Side-Chain Replacements in an Antibody Fv Against a PIN Domain Protein

The target was a PIN domain-containing protein from Actinomycetota.

Target sequence: MYVFDPSALIALFRGNEKAFDLMREADAGQLQLIFPAVAVAEANSFIQASESAWEPVLMGRIECTPLTAHVAITVGPWPGDLAVRHVVYESRAVRCDIATLEPDRYRPWSVPLLLL

Starting Fv, numbered sequentially along each chain: VH: DVQLQESGPSLVKPSQTLSLTCSVTGDSVSFGLWSWIRKFPGNRLEYMGYVFLGGFIVYNPSLKSRISITRDTSKNQYYLDLNSVTTEDTATYYCANSVFRYWGQGTLVTVSA VL: DIVLTQSPATLSVTPGNSVSLSCRASQSVYGVLHWYQQKSHESPRLLIKYASERASGIPSRFSGSGSGTDFTLSINSVETEDFGMYFCQQNYGNGFTFGGGTKLEIK

Predicted complex (target, then binder):
């Protein structure tokens, strides 16, 4: 199980082999991926893909987790970018690694990383 | 084992549309990232564009007014159309899967009257 | 666009000597930089992916290093089959780009 951050989502659309292999495992039902909604939003501000382009990316064992009121209240006092906070929250909630190309964003958080 | 092969005309007249086909075996064009790249005389490489899962397409901005990349998943092929060509479009054209691993053999396209 | 600047444009070397080829990006590409070799009349061949990972079947005399904006391809003990063009390429940013190339030739 992995949580994708914005950089991992962008990399997926840009041909990153490791990110794509994880998506194929999730599509095959062998792995669960978590895409925090705020990370999807930040990624799509760069990608600018339509909802129809995202549709096959979100198939299989892929969960796009919402920023619920509970989660928003929990992460609201935390420092840093909202997307990073949502990613860290979901990583800790399910105790899984964060897939990222930008490990320096997580240095203050002491969270486990999968470098893409 | 993935293999890519370019096909199409070797000679195109100025102002016409250059149309190329990439035929793929060993993987599906409906998954992954499928690209077109060209090499000019003088060894300069230019990334032209790609199609990704879900039909997401990115073009090189310098070409965006005249380029079209499409795919046919039933034939396992993807295509390049380059409109309004000039002699400056003379190049060897390559298709490639994923940024890193598999290239076609390349096809030389000459634009001349 | 992220501009990749390769230097030197031409590098003359006697077989058996070692060389380093430089690629500098106009902004950080983190580790998303790849190296290709292209010999005359051949398709490009992937040498190094993700700055430092040697592609399958590439001899151990090829190695890559760097991150961010500064990247190096090193060839230890150049062999006669290594002469040709070398290109760096990034797919981190929008609009993938190639460097201008370094020609490796016999001294």
């Amino acid at each position: 199980m992995y949580v994708f951050d914005p950089s991992a989502l962008i990399a997926l659309f840009r041909g990153n082999e490791k990110a794509f292999d994880l998506m194929r495992e999730a599509d095959a039902g062998q792995l669960q991926l978590i895409f925090p909604a705020v990370a999807v939003a930040e990624a799509n501000s760069f990608i600018q893909a339509s909802e129809s382009a995202w549709e096959p990316v979100l198939m299989g064992r892929i969960e796009c987790t919402p920023l619920t009121a509970h989660v928003a209240i929990t992460v609201g006092p935390w420092p840093g970018d909202l997307a990073v906070r949502h990613v860290v929250y979901e990583s800790r909630a399910v105790r899984c690694d964060i897939a990222t190309l930008e490990p320096d964003r997580y240095r203050p958080w002491s969270v486990p990383l999968l470098l893409l | 084992d993935v293999q890519l092969q370019e096909s199409g005309p070797s000679l195109v007249k100025p102002s016409q549309t250059l149309s190329l086909t990439c035929s793929v075996t060993g993987d599906s064009v409906s998954f992954g990232l499928w690209s077109w790249i060209r090499k000019f005389p003088g060894n300069r490489l230019e990334y032209m564009g790609y199609v990704f899962l879900g039909g997401f397409i990115v073009y090189n901005p310098s070409l965006k007014s005249r380029i079209s990349i499409t795919r046919d998943t039933s034939k396992n092929q993807y295509y390049l159309d380059l409109n309004s060509v000039t002699t400056e479009d003379t190049a060897t054209y390559y298709c490639a899967n994923s940024v890193f691993r598999y290239w076609g053999q390349g096809t030389l396209v000459t634009v001349s009257a | 666009d992220i501009v990749l600047t390769q230097s030197p444009a031409t590098l003359s070397v006697t077989p058996g000597n070692s060389v380093s080829l430089s690629c500098r990006a106009s902004q950080s590409v983190y580790g998303v930089l790849h190296w290709y070799q292209q010999k005359s009349h051949e398709s490009p061949r992937l040498l190094i992916k993700y700055a430092s990972e040697r592609a399958s079947g590439i001899p151990s005399r090829f190695s890559g290093s760097g991150s961010g904006t500064d990247f190096t391809l090193s060839i230890n003990s150049v062999e006669t089959e290594d002469f040709g063009m070398y290109f760096c390429q990034q797919n981190y940013g929008n609009g993938f780009t190639f460097g201008g190339g370094t020609k490796l030739e016999i001294k």

All the structures and binding effects described here were predicted by computer, and none was measured in a laboratory.

We began with heavy-chain V58→E, which was predicted to be advantageous. The valine, in CDR-H2, had made no consistent contact with the target. The glutamate formed a salt bridge with target R14, and supplying a partner for that positive charge probably explained the gain. This became the working design.

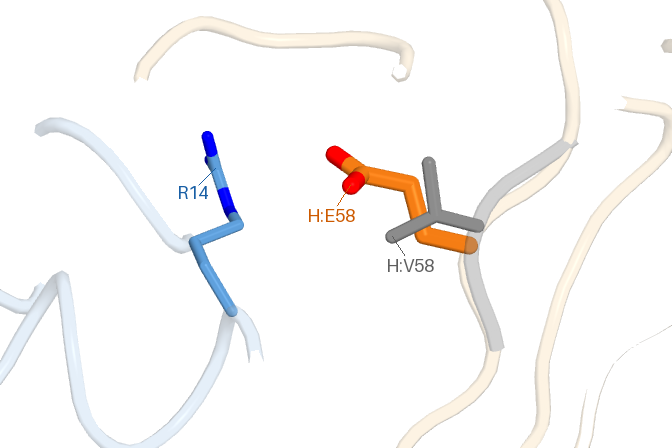
Heavy-chain V58→E beside target R14, with the old side chain in gray, the new one in orange and the target in blue. These views use one predicted model apiece and draw its polar contacts as dashes; the text follows the consensus of the predictions, so the two can differ.

The next design combined heavy-chain Y50→S/G55→A with light-chain F96→Q, and predicted binding was sharply reduced. Heavy-chain Y50 had hydrogen-bonded to the backbone of target F13, light-chain F96 had rested against target R14, and the glycine had no regular partner. The variant could not be placed reliably on the target. Losing two aromatic rings was a plausible cause, although the replacements were not separated.

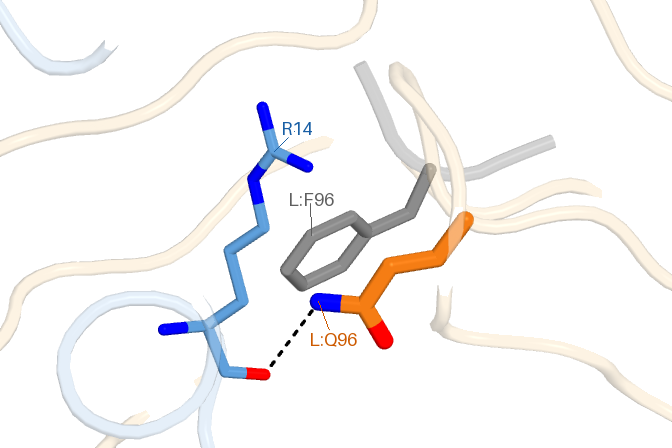
Light-chain F96→Q near target R14.

Heavy-chain G55→L with light-chain Y92→E was computed to be strongly unfavorable. The CDR-L3 tyrosine had lain against target L101 and hydrogen-bonded to target E102, and no dependable complex emerged without it. A glutamate there might repel E102. The glycine, though it had no steady contact, might also have allowed a bend in CDR-H2 that leucine resisted.

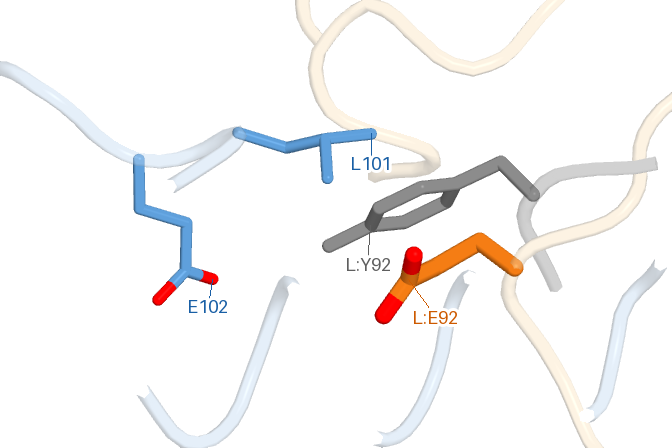
Light-chain Y92→E with target L101 and E102.

Heavy-chain F31→S with light-chain G31→R was expected to help. In CDR-H1, the phenylalanine had packed against target M23 and R24, whereas serine only grazed F20 and R24. In CDR-L1, arginine just reached target L115 and L116, where glycine had found no partner. Packing was also lost between heavy-chain L53 and target V57, and between light-chain Y50 and target E17, so the contacts offered little explanation for the gain. Both replacements entered the working design.

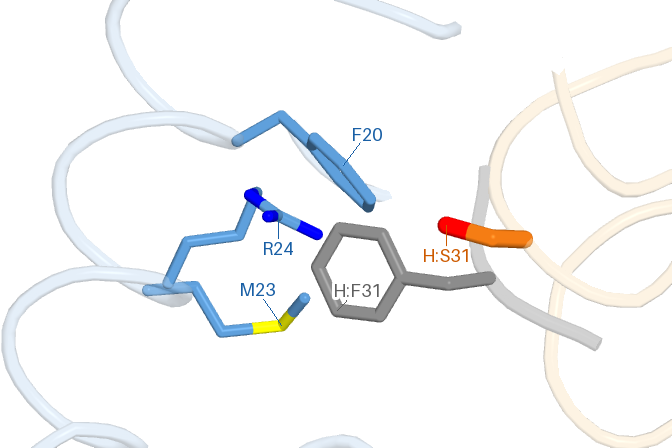
Heavy-chain F31→S with target F20, M23 and R24.

Heavy-chain F56→D, on its own, was predicted to be severely damaging. This CDR-H2 ring had sat against target F13, I47 and A49, a hydrophobic patch, and with aspartate the binding geometry became uncertain. A short, charged side chain would cover little of that surface and be costly to bury. Because nothing else changed, this was direct evidence that the position mattered.

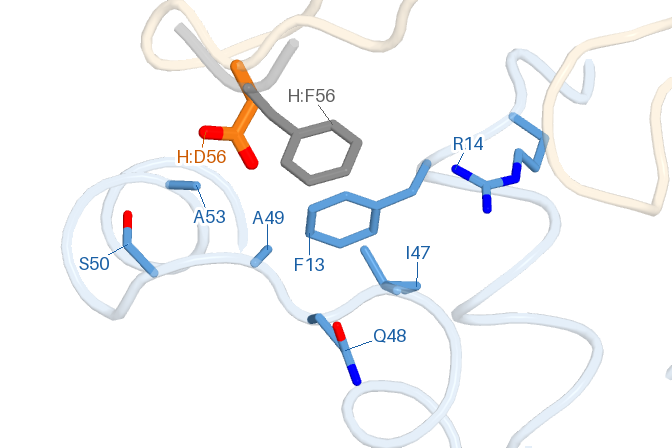
Heavy-chain F56→D among target residues including F13, I47 and A49.

Heavy-chain F56→L with light-chain Y30→H/N91→T/Y92→F was predicted to be very harmful. Besides the ring on the hydrophobic patch, these replacements altered light-chain Y30, which had packed against target E102, and light-chain N91, which had hydrogen-bonded to the backbone of target R14. They also removed the hydroxyl of light-chain Y92, a hydrogen-bond partner of E102. No trustworthy arrangement remained, and the effect of leucine alone stayed unknown.

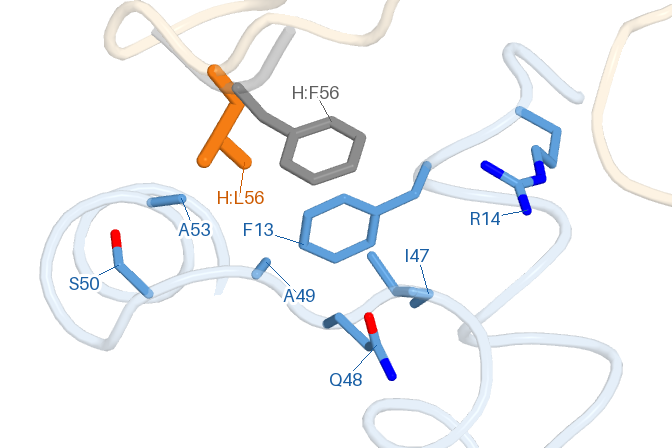
Heavy-chain F56→L, overlaid on the earlier design's pose, near target F13, I47 and A49.

With heavy-chain G54→Y and light-chain N94→W, predicted binding was reduced. The glycine had only skimmed target S52, A53 and P56, while tyrosine packed against P56 and V57. Tryptophan traded the asparagine's hydrogen bond to target R14 for packing on F46 and I47. Light-chain Y30 gained a hydrogen bond to target E102, but heavy-chain L53 lost its hold on P56. The added bulk may have displaced good contacts as it made new ones.

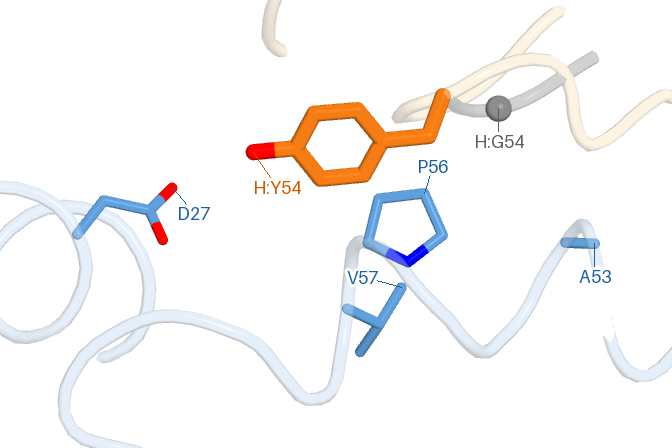
Heavy-chain G54→Y with target D27, A53, P56 and V57.

Heavy-chain S98→W/V99→Q, both in CDR-H3, was predicted to be tolerated, with essentially no change. Each original residue had merely brushed target G15. Tryptophan now lay against target E17 and F20, while glutamine hydrogen-bonded to the G15 backbone and packed against E17. The cost of burying polar groups may have offset these additions, and we kept the working design.

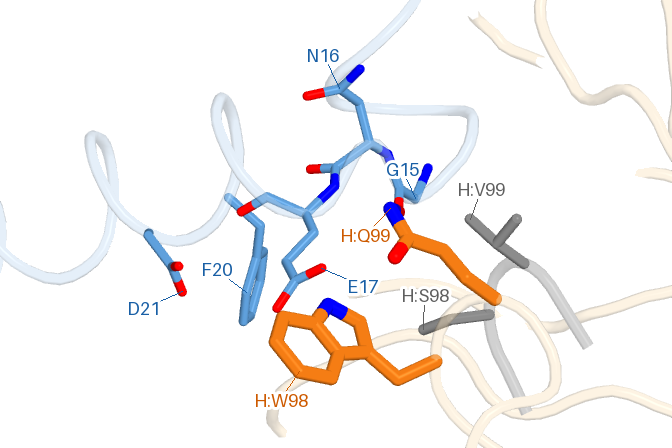
Heavy-chain S98→W/V99→Q near target G15, E17 and F20.

Heavy-chain S31→V/E58→V was expected to hurt badly. Serine had made only glancing contact with target F20 and R24, while glutamate had held the salt bridge to R14, and the variant had no convincing placement. The missing bridge probably contributed. Still, the starting design had formed a modelled interface with valine at heavy-chain position 58, so the other valine or the changed background may have mattered too.

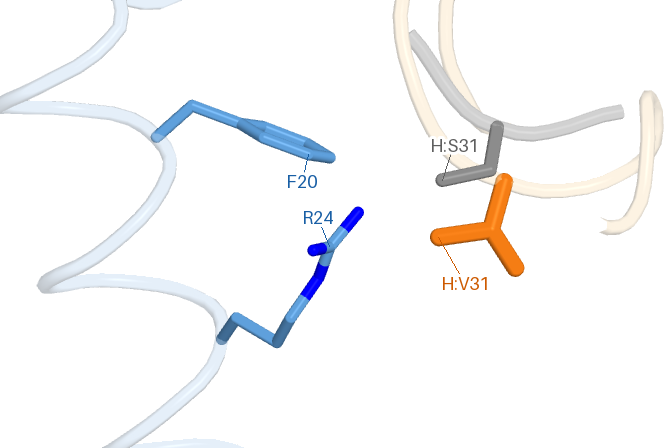
Heavy-chain S31→V with target F20 and R24.

Light-chain R31→E/Y92→W left predicted binding about unchanged. Glutamate gave up the arginine's faint contact with target L115 and L116. Tryptophan lost the tyrosine's hydrogen bond to target E102, but packed against S7, I10 and L101 and bonded to R14 through its own backbone. Packing also appeared elsewhere, on target V57 and E17. The E102 bond thus seemed replaceable when a large ring found other contacts. Neither replacement was kept.

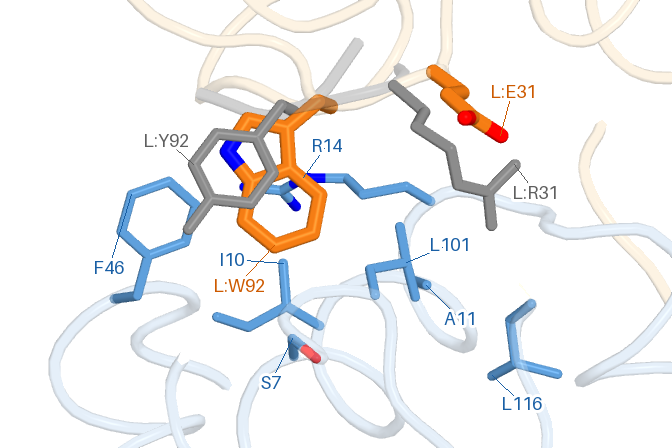
Light-chain R31→E/Y92→W with target residues including S7, I10, R14, L101 and L116.

Heavy-chain F56→W/V99→Y was computed to be unfavorable. Tryptophan covered the same target residues as phenylalanine, F13, I47 and A49. Tyrosine extended the valine's light touch on target G15 into packing along G15, N16, E17 and F20. The contacts did not account for the setback, although either larger ring might have fitted with some strain.

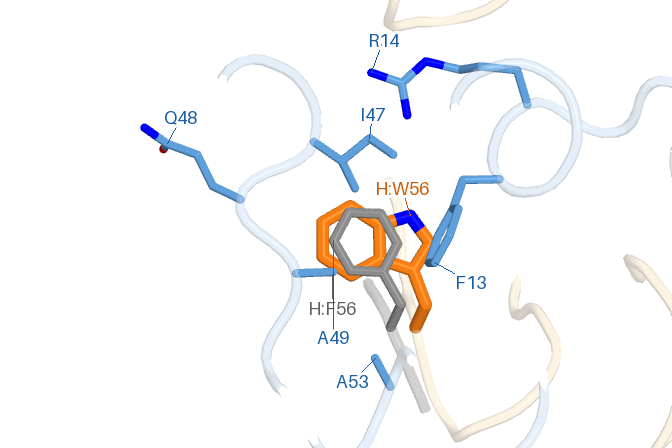
Heavy-chain F56→W near target F13, I47 and A49.

Heavy-chain S98→N with light-chain N91→W was predicted to be helpful. The new heavy-chain asparagine lost the serine's slight contact with target G15. The CDR-L3 tryptophan retained a hydrogen bond to the backbone of target R14, added one from its own backbone and packed against that arginine. Heavy-chain F56 also reached target A53 and light-chain Y50 reached L101, while heavy-chain L53 left M23. Closer enclosure of R14 was a possible reason for the gain, and we carried both replacements forward.

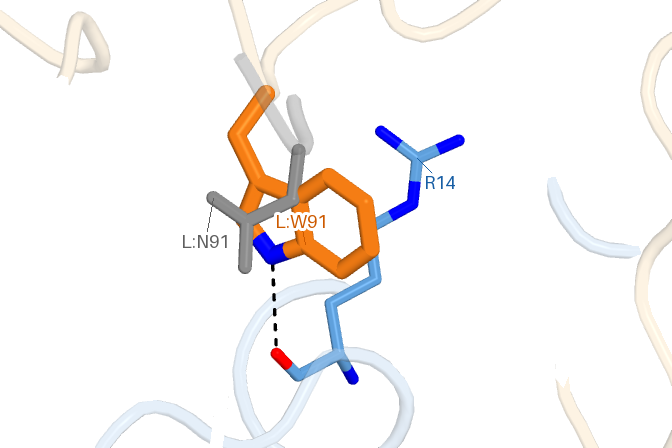
Light-chain N91→W beside target R14.

Predicted binding was greatly reduced by heavy-chain E58→D/V99→G with light-chain G95→P/F96→L. Aspartate kept the negative charge but lost the salt bridge to target R14, perhaps because it was too short. Leucine lost the phenylalanine's packing on R14, and light-chain W91 lost a bond to its backbone. Glycine scarcely touched target G15, where valine had packed, and light-chain position 95 had no lasting contact before or after. Together, the changes appeared to dismantle the surroundings of R14.

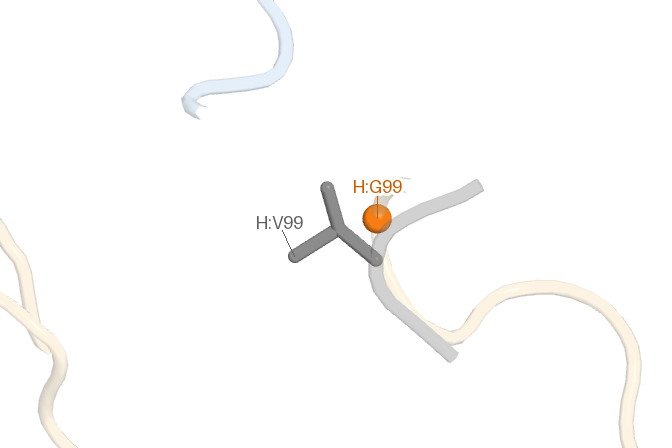
Heavy-chain V99→G, with the old binder overlaid on the new pose and no target residue near enough to draw.

Light-chain Y30→F/R31→L was predicted to be damaging. Phenylalanine packed against target E102 as tyrosine had, and leucine grazed target L115, where arginine had by then no stable contact. The contacts gave no clear reason, but two less polar side chains might have suited this partly acidic surface poorly.

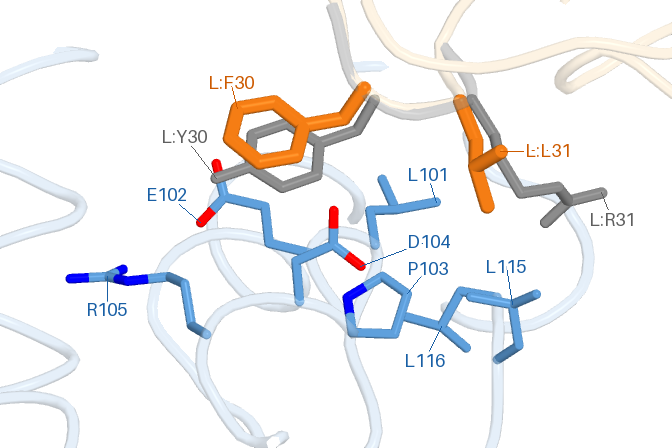
Light-chain Y30→F/R31→L near target E102, D104 and L115.

Light-chain R31→Q/W91→N/N94→E was computed to be favorable. Glutamine hydrogen-bonded to the backbone of target L116, which arginine had not done. The restored asparagine kept a bond to the R14 backbone without the tryptophan's packing, and position 94 shifted its marginal contact from target F46 to R14. Light-chain K49 and Y50 gained contacts with target E17, and heavy-chain L53 regained M23, while contacts with target N16, A53 and L101 were lost. Tryptophan was evidently dispensable in this combination, which became the working design.

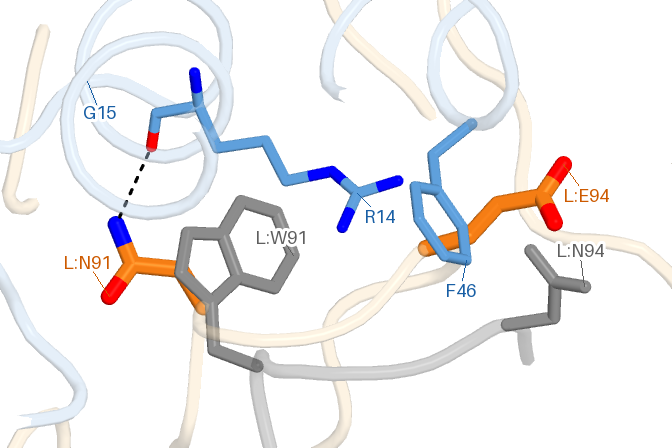
Light-chain W91→N/N94→E with target R14, G15 and F46.

Predicted binding was improved by heavy-chain F100→P with light-chain Q31→R/E94→N/G95→P. The returning arginine hydrogen-bonded to the backbones of target L115 and L116, where glutamine had reached only L116. Light-chain position 94 still just brushed target R14. Neither proline position had a steady contact before or after, so any benefit there was probably indirect, perhaps through stiffer loops. Heavy-chain V99 gained packing on target E17, and a close approach between like charges, light-chain E53 and target E17, disappeared. Light-chain N91 lost its bond to the R14 backbone. We kept all these replacements.

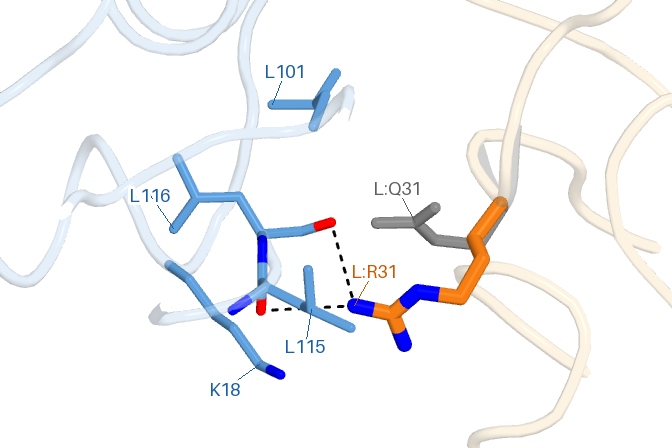
Light-chain Q31→R near target L115 and L116.

That design was the best overall, with a confidently modelled interface and predicted binding far better than at the start. It carried heavy-chain F31→S/V58→E/S98→N/F100→P and light-chain G31→R/G95→P.

Final Fv: VH: DVQLQESGPSLVKPSQTLSLTCSVTGDSVSSGLWSWIRKFPGNRLEYMGYVFLGGFIEYNPSLKSRISITRDTSKNQYYLDLNSVTTEDTATYYCANNVPRYWGQGTLVTVSA VL: DIVLTQSPATLSVTPGNSVSLSCRASQSVYRVLHWYQQKSHESPRLLIKYASERASGIPSRFSGSGSGTDFTLSINSVETEDFGMYFCQQNYGNPFTFGGGTKLEIK

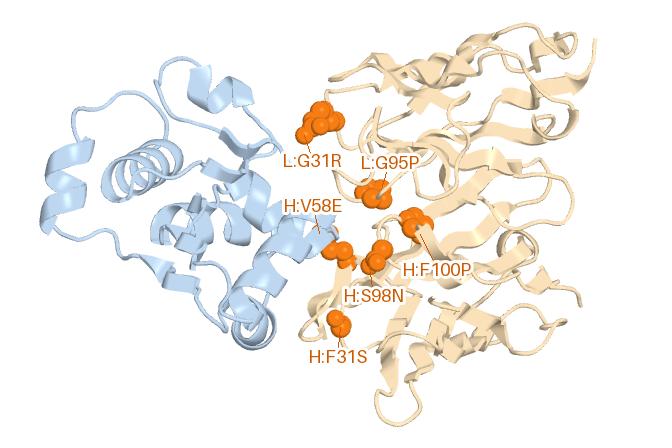
The final complex, with the target in pale blue, the binder in pale orange and side chains that differ from the start as orange spheres.

For this target, the predictions favored surrounding R14, with glutamate at heavy-chain position 58 for the salt bridge and with heavy-chain L33, heavy-chain Y50 and light-chain F96 for packing. They favored phenylalanine at heavy-chain position 56 against target F13, I47 and A49, with heavy-chain F52 and L53 covering the neighboring hydrophobic surface. On the light chain, the preferred arrangement placed aromatic residues at positions 30 and 92 near target L101 and E102, a hydrogen-bond donor at 31 toward the target's C-terminal backbone, and K49 and Y50 against target E17.

The predictions argued most directly against aspartate on the hydrophobic patch. Combined replacements also cautioned against shortening the glutamate, removing the rings around R14 or enlarging the CDR-H2 glycines. Adding bulk simply to touch more of the target brought no dependable predicted gain.